# Antibody Fv substitutions against putative minor capsid protein 2

Target, putative minor capsid protein 2: MIRIKAKMQWNTDPKVKVTKALEKAQVVLDEQVLKDSNYFIPKDTGQLEDSSIIASRIGEGELIWDTKYARKVYYGVDINFHTDMNPNAQALWFEAAKSRFLSDWVRAAGQEVKDNI

Starting Fv (heavy chain H: and light chain L:, each numbered sequentially): VH: QITLKESGPTLVKPTQTLTLTCTFSGFVLNTWDVSVSWIRQPPGKALEWLASINSKGIEFNNPSLKSRLTVTKDTSKNQVVLTMTNMDPVDTATYYCARARYIGKVINIADIWGQGTLVTVSS VL: DIQMTQSPSSLSTSVGDRVTITCRASQDIYIDLAWYQQKPGKAPKLLIYAASTLQSGVASRFSGSGSGTDFTFTISSLQPEDVATYFCQQSLRYPYTFGQGTKLEIK

Predicted structure:
Amino acid sequence: MIRIKAKMQWNTDPKVKVTKALEKAQVVLDEQVLKDSNYFIPKDTGQLEDSSIIASRIGEGELIWDTKYARKVYYGVDINFHTDMNPNAQALWFEAAKSRFLSDWVRAAGQEVKDNI
Amino acid sequence: QITLKESGPTLVKPTQTLTLTCTFSGFVLNTWDVSVSWIRQPPGKALEWLASINSKGIEFNNPSLKSRLTVTKDTSKNQVVLTMTNMDPVDTATYYCARARYIGKVINIADIWGQGTLVTVSS
Amino acid sequence: DIQMTQSPSSLSTSVGDRVTITCRASQDIYIDLAWYQQKPGKAPKLLIYAASTLQSGVASRFSGSGSGTDFTFTISSLQPEDVATYFCQQSLRYPYTFGQGTKLEIK
Repeated sequence: MIRIKAKMQWNTDPKVKVTKALEKAQVVLDEQVLKDSNYFIPKDTGQLEDSSIIASRIGEGELIWDTKYARKVYYGVDINFHTDMNPNAQALWFEAAKSRFLSDWVRAAGQEVKDNI
Repeated sequence: QITLKESGPTLVKPTQTLTLTCTFSGFVLNTWDVSVSWIRQPPGKALEWLASINSKGIEFNNPSLKSRLTVTKDTSKNQVVLTMTNMDPVDTATYYCARARYIGKVINIADIWGQGTLVTVSS
Repeated sequence: DIQMTQSPSSLSTSVGDRVTITCRASQDIYIDLAWYQQKPGKAPKLLIYAASTLQSGVASRFSGSGSGTDFTFTISSLQPEDVATYFCQQSLRYPYTFGQGTKLEIK
């Protein structure tokens, strides 16, 4: 099991309108982070990706890859992954996505907040 | 069997507000991986995604139309309601509601569609 | 916004022919692409999702391939009932966007 928290942090307690906007932004963030992380995920049967749909809590900032082998593959930087099914396959797929897309994630979530206040 | 059906006015005058209801059966809107989407198609033109609403009642709107769209749900009636303000003749289109799902690969897929309702905006 | 460009915009071929339609995304969408069939006067019907996975109940003559930005939809042997407009759609990022469609006709 690999569990990632992709939760936004507030500086102050928001008003009700701002709270609703933050809820929408959290859903956008979780969906984007999950999709972008799965861009790098090693793929054989797709079971690892599929587990992230079932186990993750979209809107609550919890992204979870829930297979028995998830930790072994995530930290397996020495593993030669097949690229026939996913040419971007690598270990540490969340960190790979973060290094490439973090600014896009922050922008998308921020824009969603701005659009709803 | 899963079905969705759009209902509401077929003729609207410019500047009026359109309200369409999607009534569905055969599924419930109660898990994060299922949503209802509104999509429209002007005659002879491409499909345009308008909005979606998830099981928590959180709506996502096409930014080009965001200030004009509101989507709500009534869980007890298995209904989703689209409200679109300040209608204009360019908004003449067939309006569909559809069930959308995340299937296996983190994909929001409209797998079951309603029959659609043509809404004409004219004087 | 991610733009989806289909080619060709229309196509006229004979029953039994192999049909190929392409869809290009303006940026990498992984495999987050679906293909829909829309017959005249009807709602769209999902045929293929995840670029290559056939929806349940869809005839095996339909197939899809591709990843990243370039995608292909194929009908291996055209049937009379396949006269329709075909659309691709990306669902990776909001707003979800459709290709402009490919109108398929029989000569």

All structures and binding outcomes below were computed, and none was measured.

## 1. H:G104A

The predicted interface after H:G104A was less stable than that of the parent, here the starting Fv. Alanine added a methyl group in CDR-H3 and may have restricted a loop shape that glycine allowed. Neither Fv could be placed reliably on the target, so contacts could not confirm this.

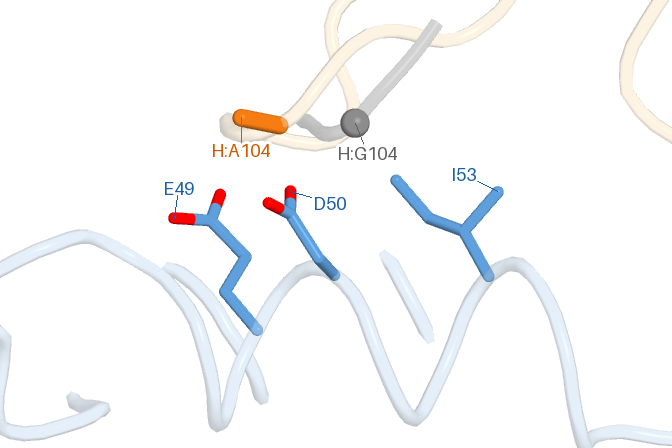
H:G104A with target Glu49, Asp50 and Ile53, showing the old side chain in gray, the new one in orange and target residues in blue. In every panel, a dashed line is a polar contact in that particular model; the description keeps to bonds found in a majority of the models.

## 2. H:G104N

H:G104N was likely a setback for predicted binding. A polar amide at the same CDR-H3 position also fell short of glycine, and the binding mode stayed uncertain. The parent was kept.

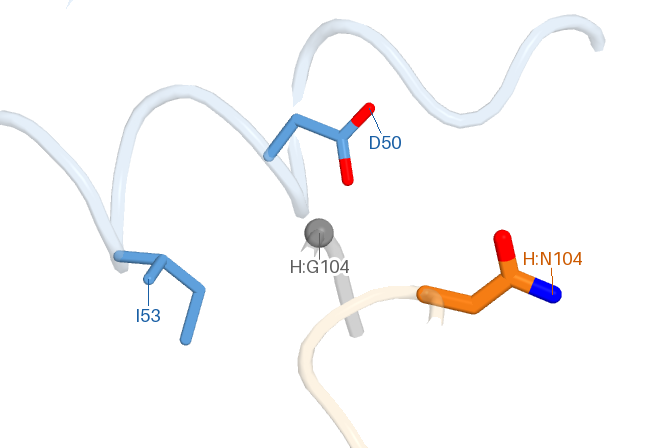
H:G104N with target Asp50 and Ile53.

## 3. H:W32I and H:G104F

Modelled binding after H:W32I with H:G104F was tentatively reduced. CDR-H1 lost a large aromatic ring while CDR-H3 gained one. With no dependable pose, neither substitution could be singled out, and both were dropped.

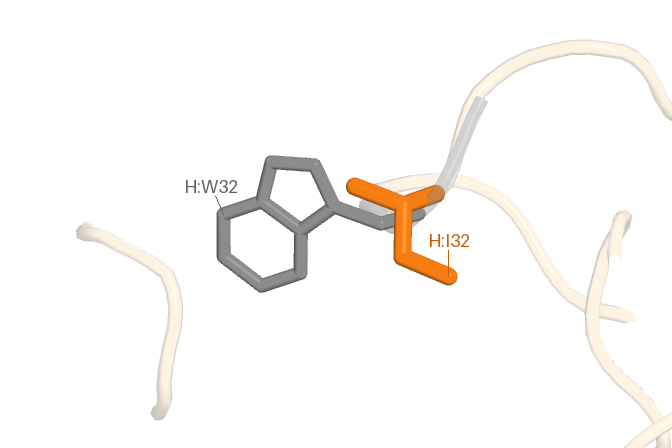
H:W32I, with the old binder laid onto the new pose and no target residue close enough to draw.

## 4. H:W32L and L:D28F

Between the parent and the mutant carrying H:W32L and L:D28F, the better predicted binder was the parent. Leucine replaced the CDR-H1 tryptophan, and phenylalanine replaced an acid in CDR-L1. Both mutants lacking H:Trp32 had now fared worse, suggesting that the ring mattered, but each carried a second substitution and neither had a trustworthy pose.

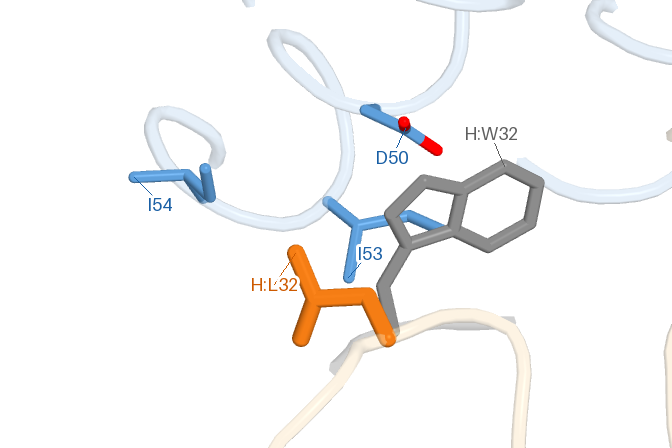
H:W32L with target Asp50, Ile53 and Ile54, the old binder laid onto the new pose.

## 5. H:I58R

The H:I58R mutant showed reduced binding in the prediction and was set aside. A branched hydrophobic side chain in CDR-H2 became long and positively charged. The placement of the Fv remained too uncertain to explain the loss.

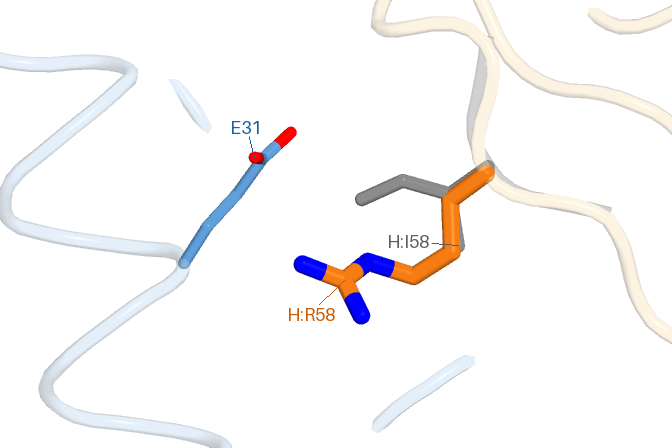
H:I58R with target Glu31, the old binder laid onto the new pose.

## 6. H:G104E and L:D32I

With H:G104E and L:D32I, the Fv was expected to bind about as well as the parent. CDR-H3 gained a negative charge and CDR-L1 lost one. The pose stayed unresolved, and two neutral effects could not be told from two that cancelled. Neither substitution was kept.

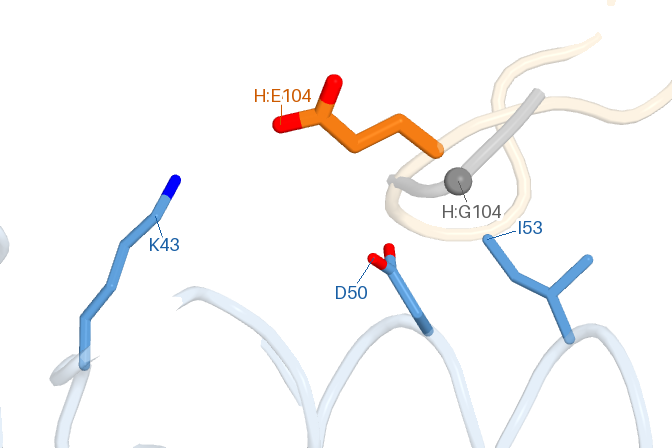
H:G104E with target Lys43, Asp50 and Ile53.

## 7. H:Y102V

The modelled interface after H:Y102V was plausibly as stable as before, and tyrosine stayed. Valine removed a ring and a hydroxyl from CDR-H3. Since neither Fv had a settled binding mode, the tie said little about what tyrosine could offer in a well-formed interface.

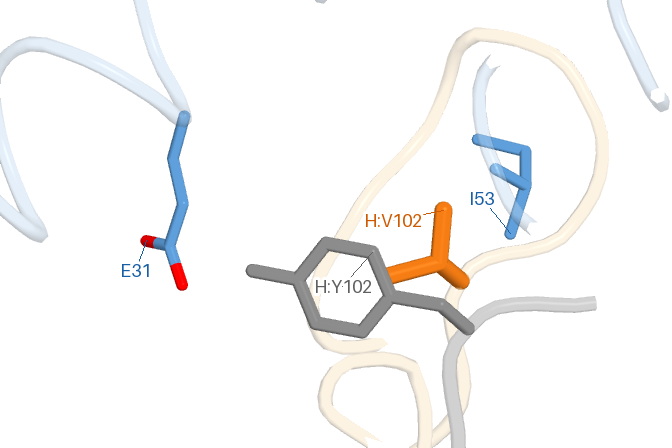
H:Y102V with target Glu31 and Ile53.

## 8. H:K105R

H:K105R was likely a large improvement in predicted binding. The parent with lysine had no reliable placement, whereas the mutant took a defined pose, with H:Arg105 of CDR-H3 resting against target Tyr39.

Both side chains are positive, so the gain presumably came from something other than net charge. Arginine ends in a flat guanidinium group that can lie against an aromatic ring more broadly than the amine of lysine. This mutant became the parent.

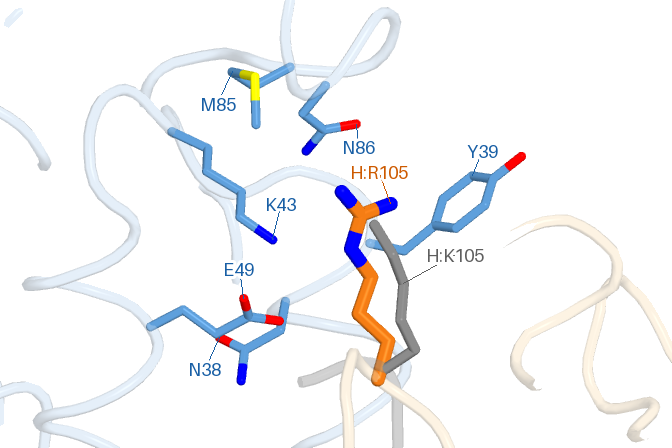
H:K105R with target residues including Asn38, Tyr39, Glu49 and Asn86, the old binder laid onto the new pose.

## 9. H:N54Y

Computed binding after H:N54Y was sharply reduced. In the parent, H:Asn54 of CDR-H2 only grazed Val27 on a target helix, and with tyrosine the defined pose was lost. The rigid ring may have been too bulky for the space beside that valine. The parent was retained.

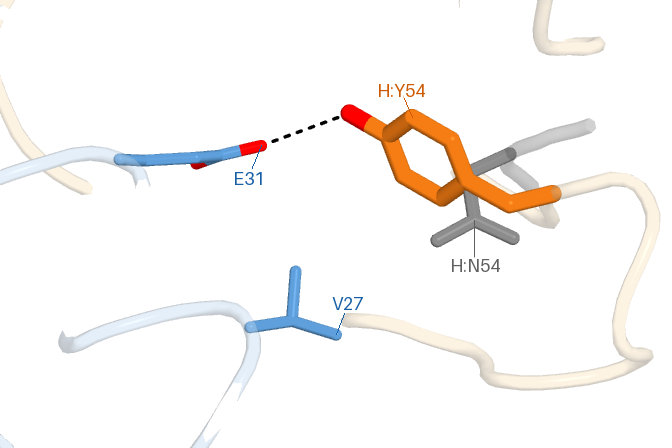
H:N54Y with target Val27 and Glu31.

## 10. H:N54M and L:Y30R

Between the parent and the mutant carrying H:N54M and L:Y30R, the better predicted binder was the mutant. H:Met54 settled against target Val27, which asparagine had scarcely reached. A flexible hydrophobic chain could plausibly fit where tyrosine had not.

In CDR-L1, L:Tyr30 had leaned on target Phe101 and hydrogen-bonded to target Asp104. L:Arg30 kept the Phe101 contact and formed salt bridges with target Asp36 and Asp104, a reasonable match for an acidic patch beside a ring.

Elsewhere, H:Phe60 gained contact with target Val28 and Glu112, and H:Tyr102 gained a hydrogen bond to target Glu31. H:Ile58 lost its packing against target Lys24, as did H:Tyr102 against target Ile53, and L:Tyr94 lost its hydrogen bond to target Glu112. Neither substitution was tested alone, so the credit could not be divided. Both were carried forward.

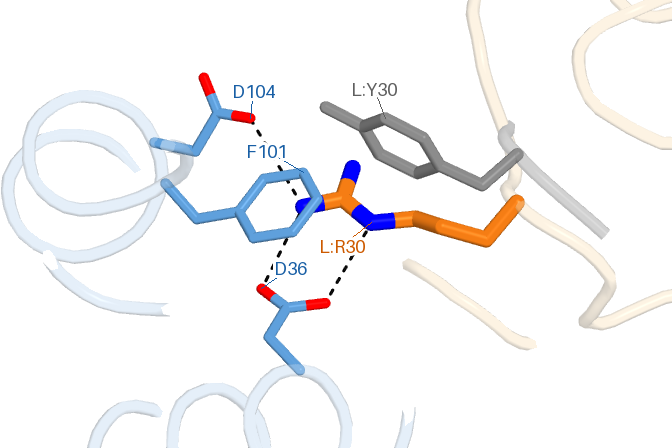
L:Y30R with target Asp36, Phe101 and Asp104.

## 11. H:I107E

The H:I107E mutant showed essentially unchanged binding in the prediction. H:Ile107 of CDR-H3 had brushed target Lys35. Glutamate could in principle have paired with that lysine, but it made no lasting target contact.

H:Arg105 picked up contact with target Lys35 and L:Arg30 with target Tyr39, while H:Trp32 lost contact with target Leu34. These shifts may have balanced out, and isoleucine was kept.

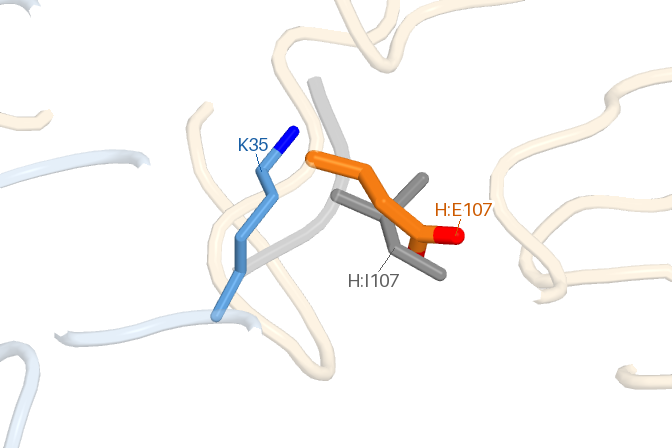
H:I107E with target Lys35.

## 12. H:I103L

With H:I103L, the Fv was expected to bind better than the parent. H:Ile103 of CDR-H3 had only skimmed target Ile53, and leucine had no persistent target contact, so direct packing did not explain the gain.

The neighbouring H:Tyr102 gave up its hydrogen bond and packing with target Glu31 and instead hydrogen-bonded to target Asn38 and Glu49. H:Trp32 gained contact with target Glu31, and H:Val106 lost contact with target Leu34. Leucine branches farther from the backbone than isoleucine, which may have let the loop reposition the tyrosine. This mutant became the parent.

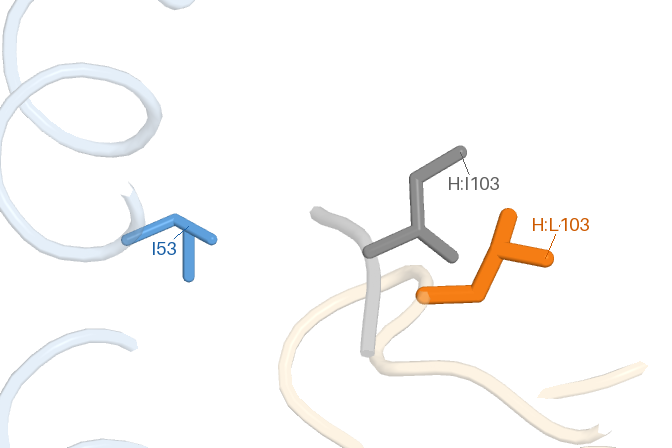
H:I103L with target Ile53.

## 13. L:R93A

The predicted interface after L:R93A was plausibly as stable as before. L:Arg93 of CDR-L3 had hydrogen-bonded to target Gln32 and lain against target Ala108. Alanine lost both interactions at no evident cost, suggesting that they contributed little overall. The parent was unchanged.

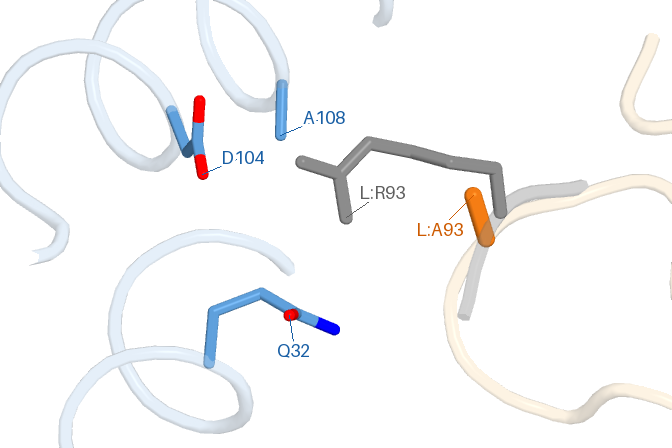
L:R93A with target Gln32, Asp104 and Ala108.

## 14. L:R93Y

L:R93Y likely made little difference to predicted binding. Tyrosine kept the contact with target Ala108 but not the hydrogen bond to target Gln32. Charged, small and aromatic side chains had now performed alike, so this position appeared tolerant. Arginine stayed.

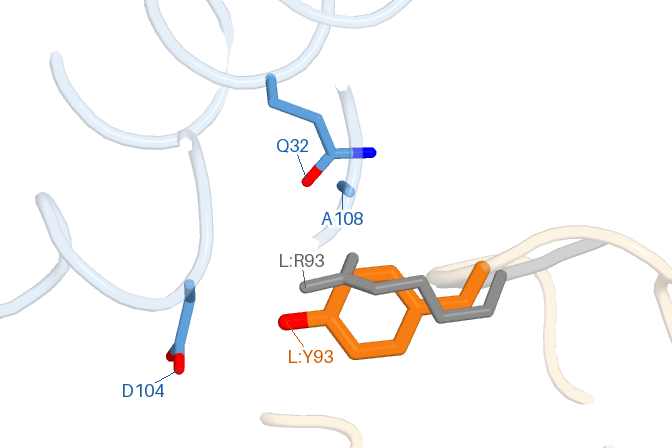
L:R93Y with target Gln32, Asp104 and Ala108.

## 15. L:Y94L

Modelled binding after L:Y94L was tentatively unchanged. L:Tyr94 of CDR-L3 had sat against target Val28, whereas leucine made only glancing contact with target Val28 and Glu112. The aromatic ring therefore seemed dispensable, but leucine offered no advantage and was not adopted.

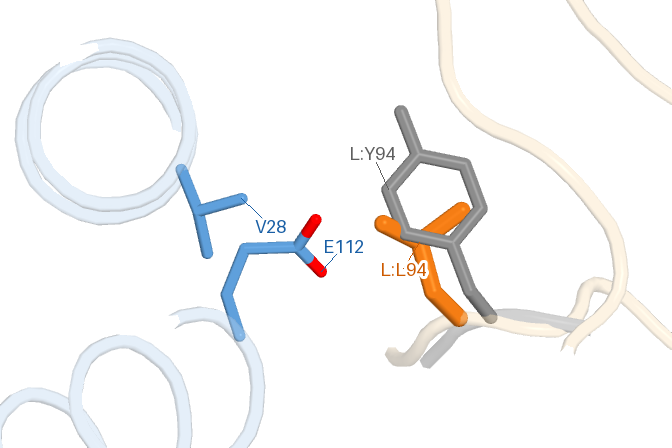
L:Y94L with target Val28 and Glu112.

## The best design

The best design was mutant 12, carrying H:N54M, H:I103L, H:K105R and L:Y30R. It was predicted to bind far better than the starting Fv, and its interface was modelled with confidence.

Final Fv: VH: QITLKESGPTLVKPTQTLTLTCTFSGFVLNTWDVSVSWIRQPPGKALEWLASIMSKGIEFNNPSLKSRLTVTKDTSKNQVVLTMTNMDPVDTATYYCARARYLGRVINIADIWGQGTLVTVSS VL: DIQMTQSPSSLSTSVGDRVTITCRASQDIRIDLAWYQQKPGKAPKLLIYAASTLQSGVASRFSGSGSGTDFTFTISSLQPEDVATYFCQQSLRYPYTFGQGTKLEIK

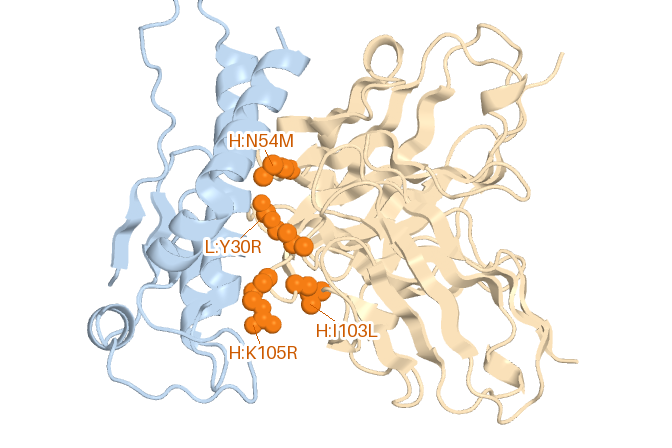
The final complex, with the target in pale blue, the binder in pale orange and side chains that differ from the start as orange spheres.

## What this target wants from a binder

The predictions most clearly favored arginine at H:105, against target Asn38 and Tyr39. As a pair, they favored a flexible hydrophobic methionine at H:54, on target Val27, and arginine at L:30, reaching target Asp36, Asp104 and Phe101. They preferred leucine to isoleucine at H:103, perhaps because it helped H:Tyr102 hydrogen-bond to target Asn38 and Glu49.

Unchanged residues carried much of the remaining modelled interface, although their individual contributions were not isolated. Aromatic rings supplied broad packing, with H:Trp32 on target Glu31, Leu34, Ile53 and Ile58, and H:Phe60 on target Lys24, Val27, Val28 and Glu112. Complementary charges joined H:Lys56 to target Glu60 and L:Asp32 to target Lys35. Positions H:107, L:93 and L:94 tolerated the replacements tried without benefiting from them.

The predictions argued most strongly against a bulky tyrosine at H:54. With less certainty, because the pose was then unresolved, they also disfavored alanine or asparagine at H:104, arginine at H:58, and the double substitutions that removed H:Trp32.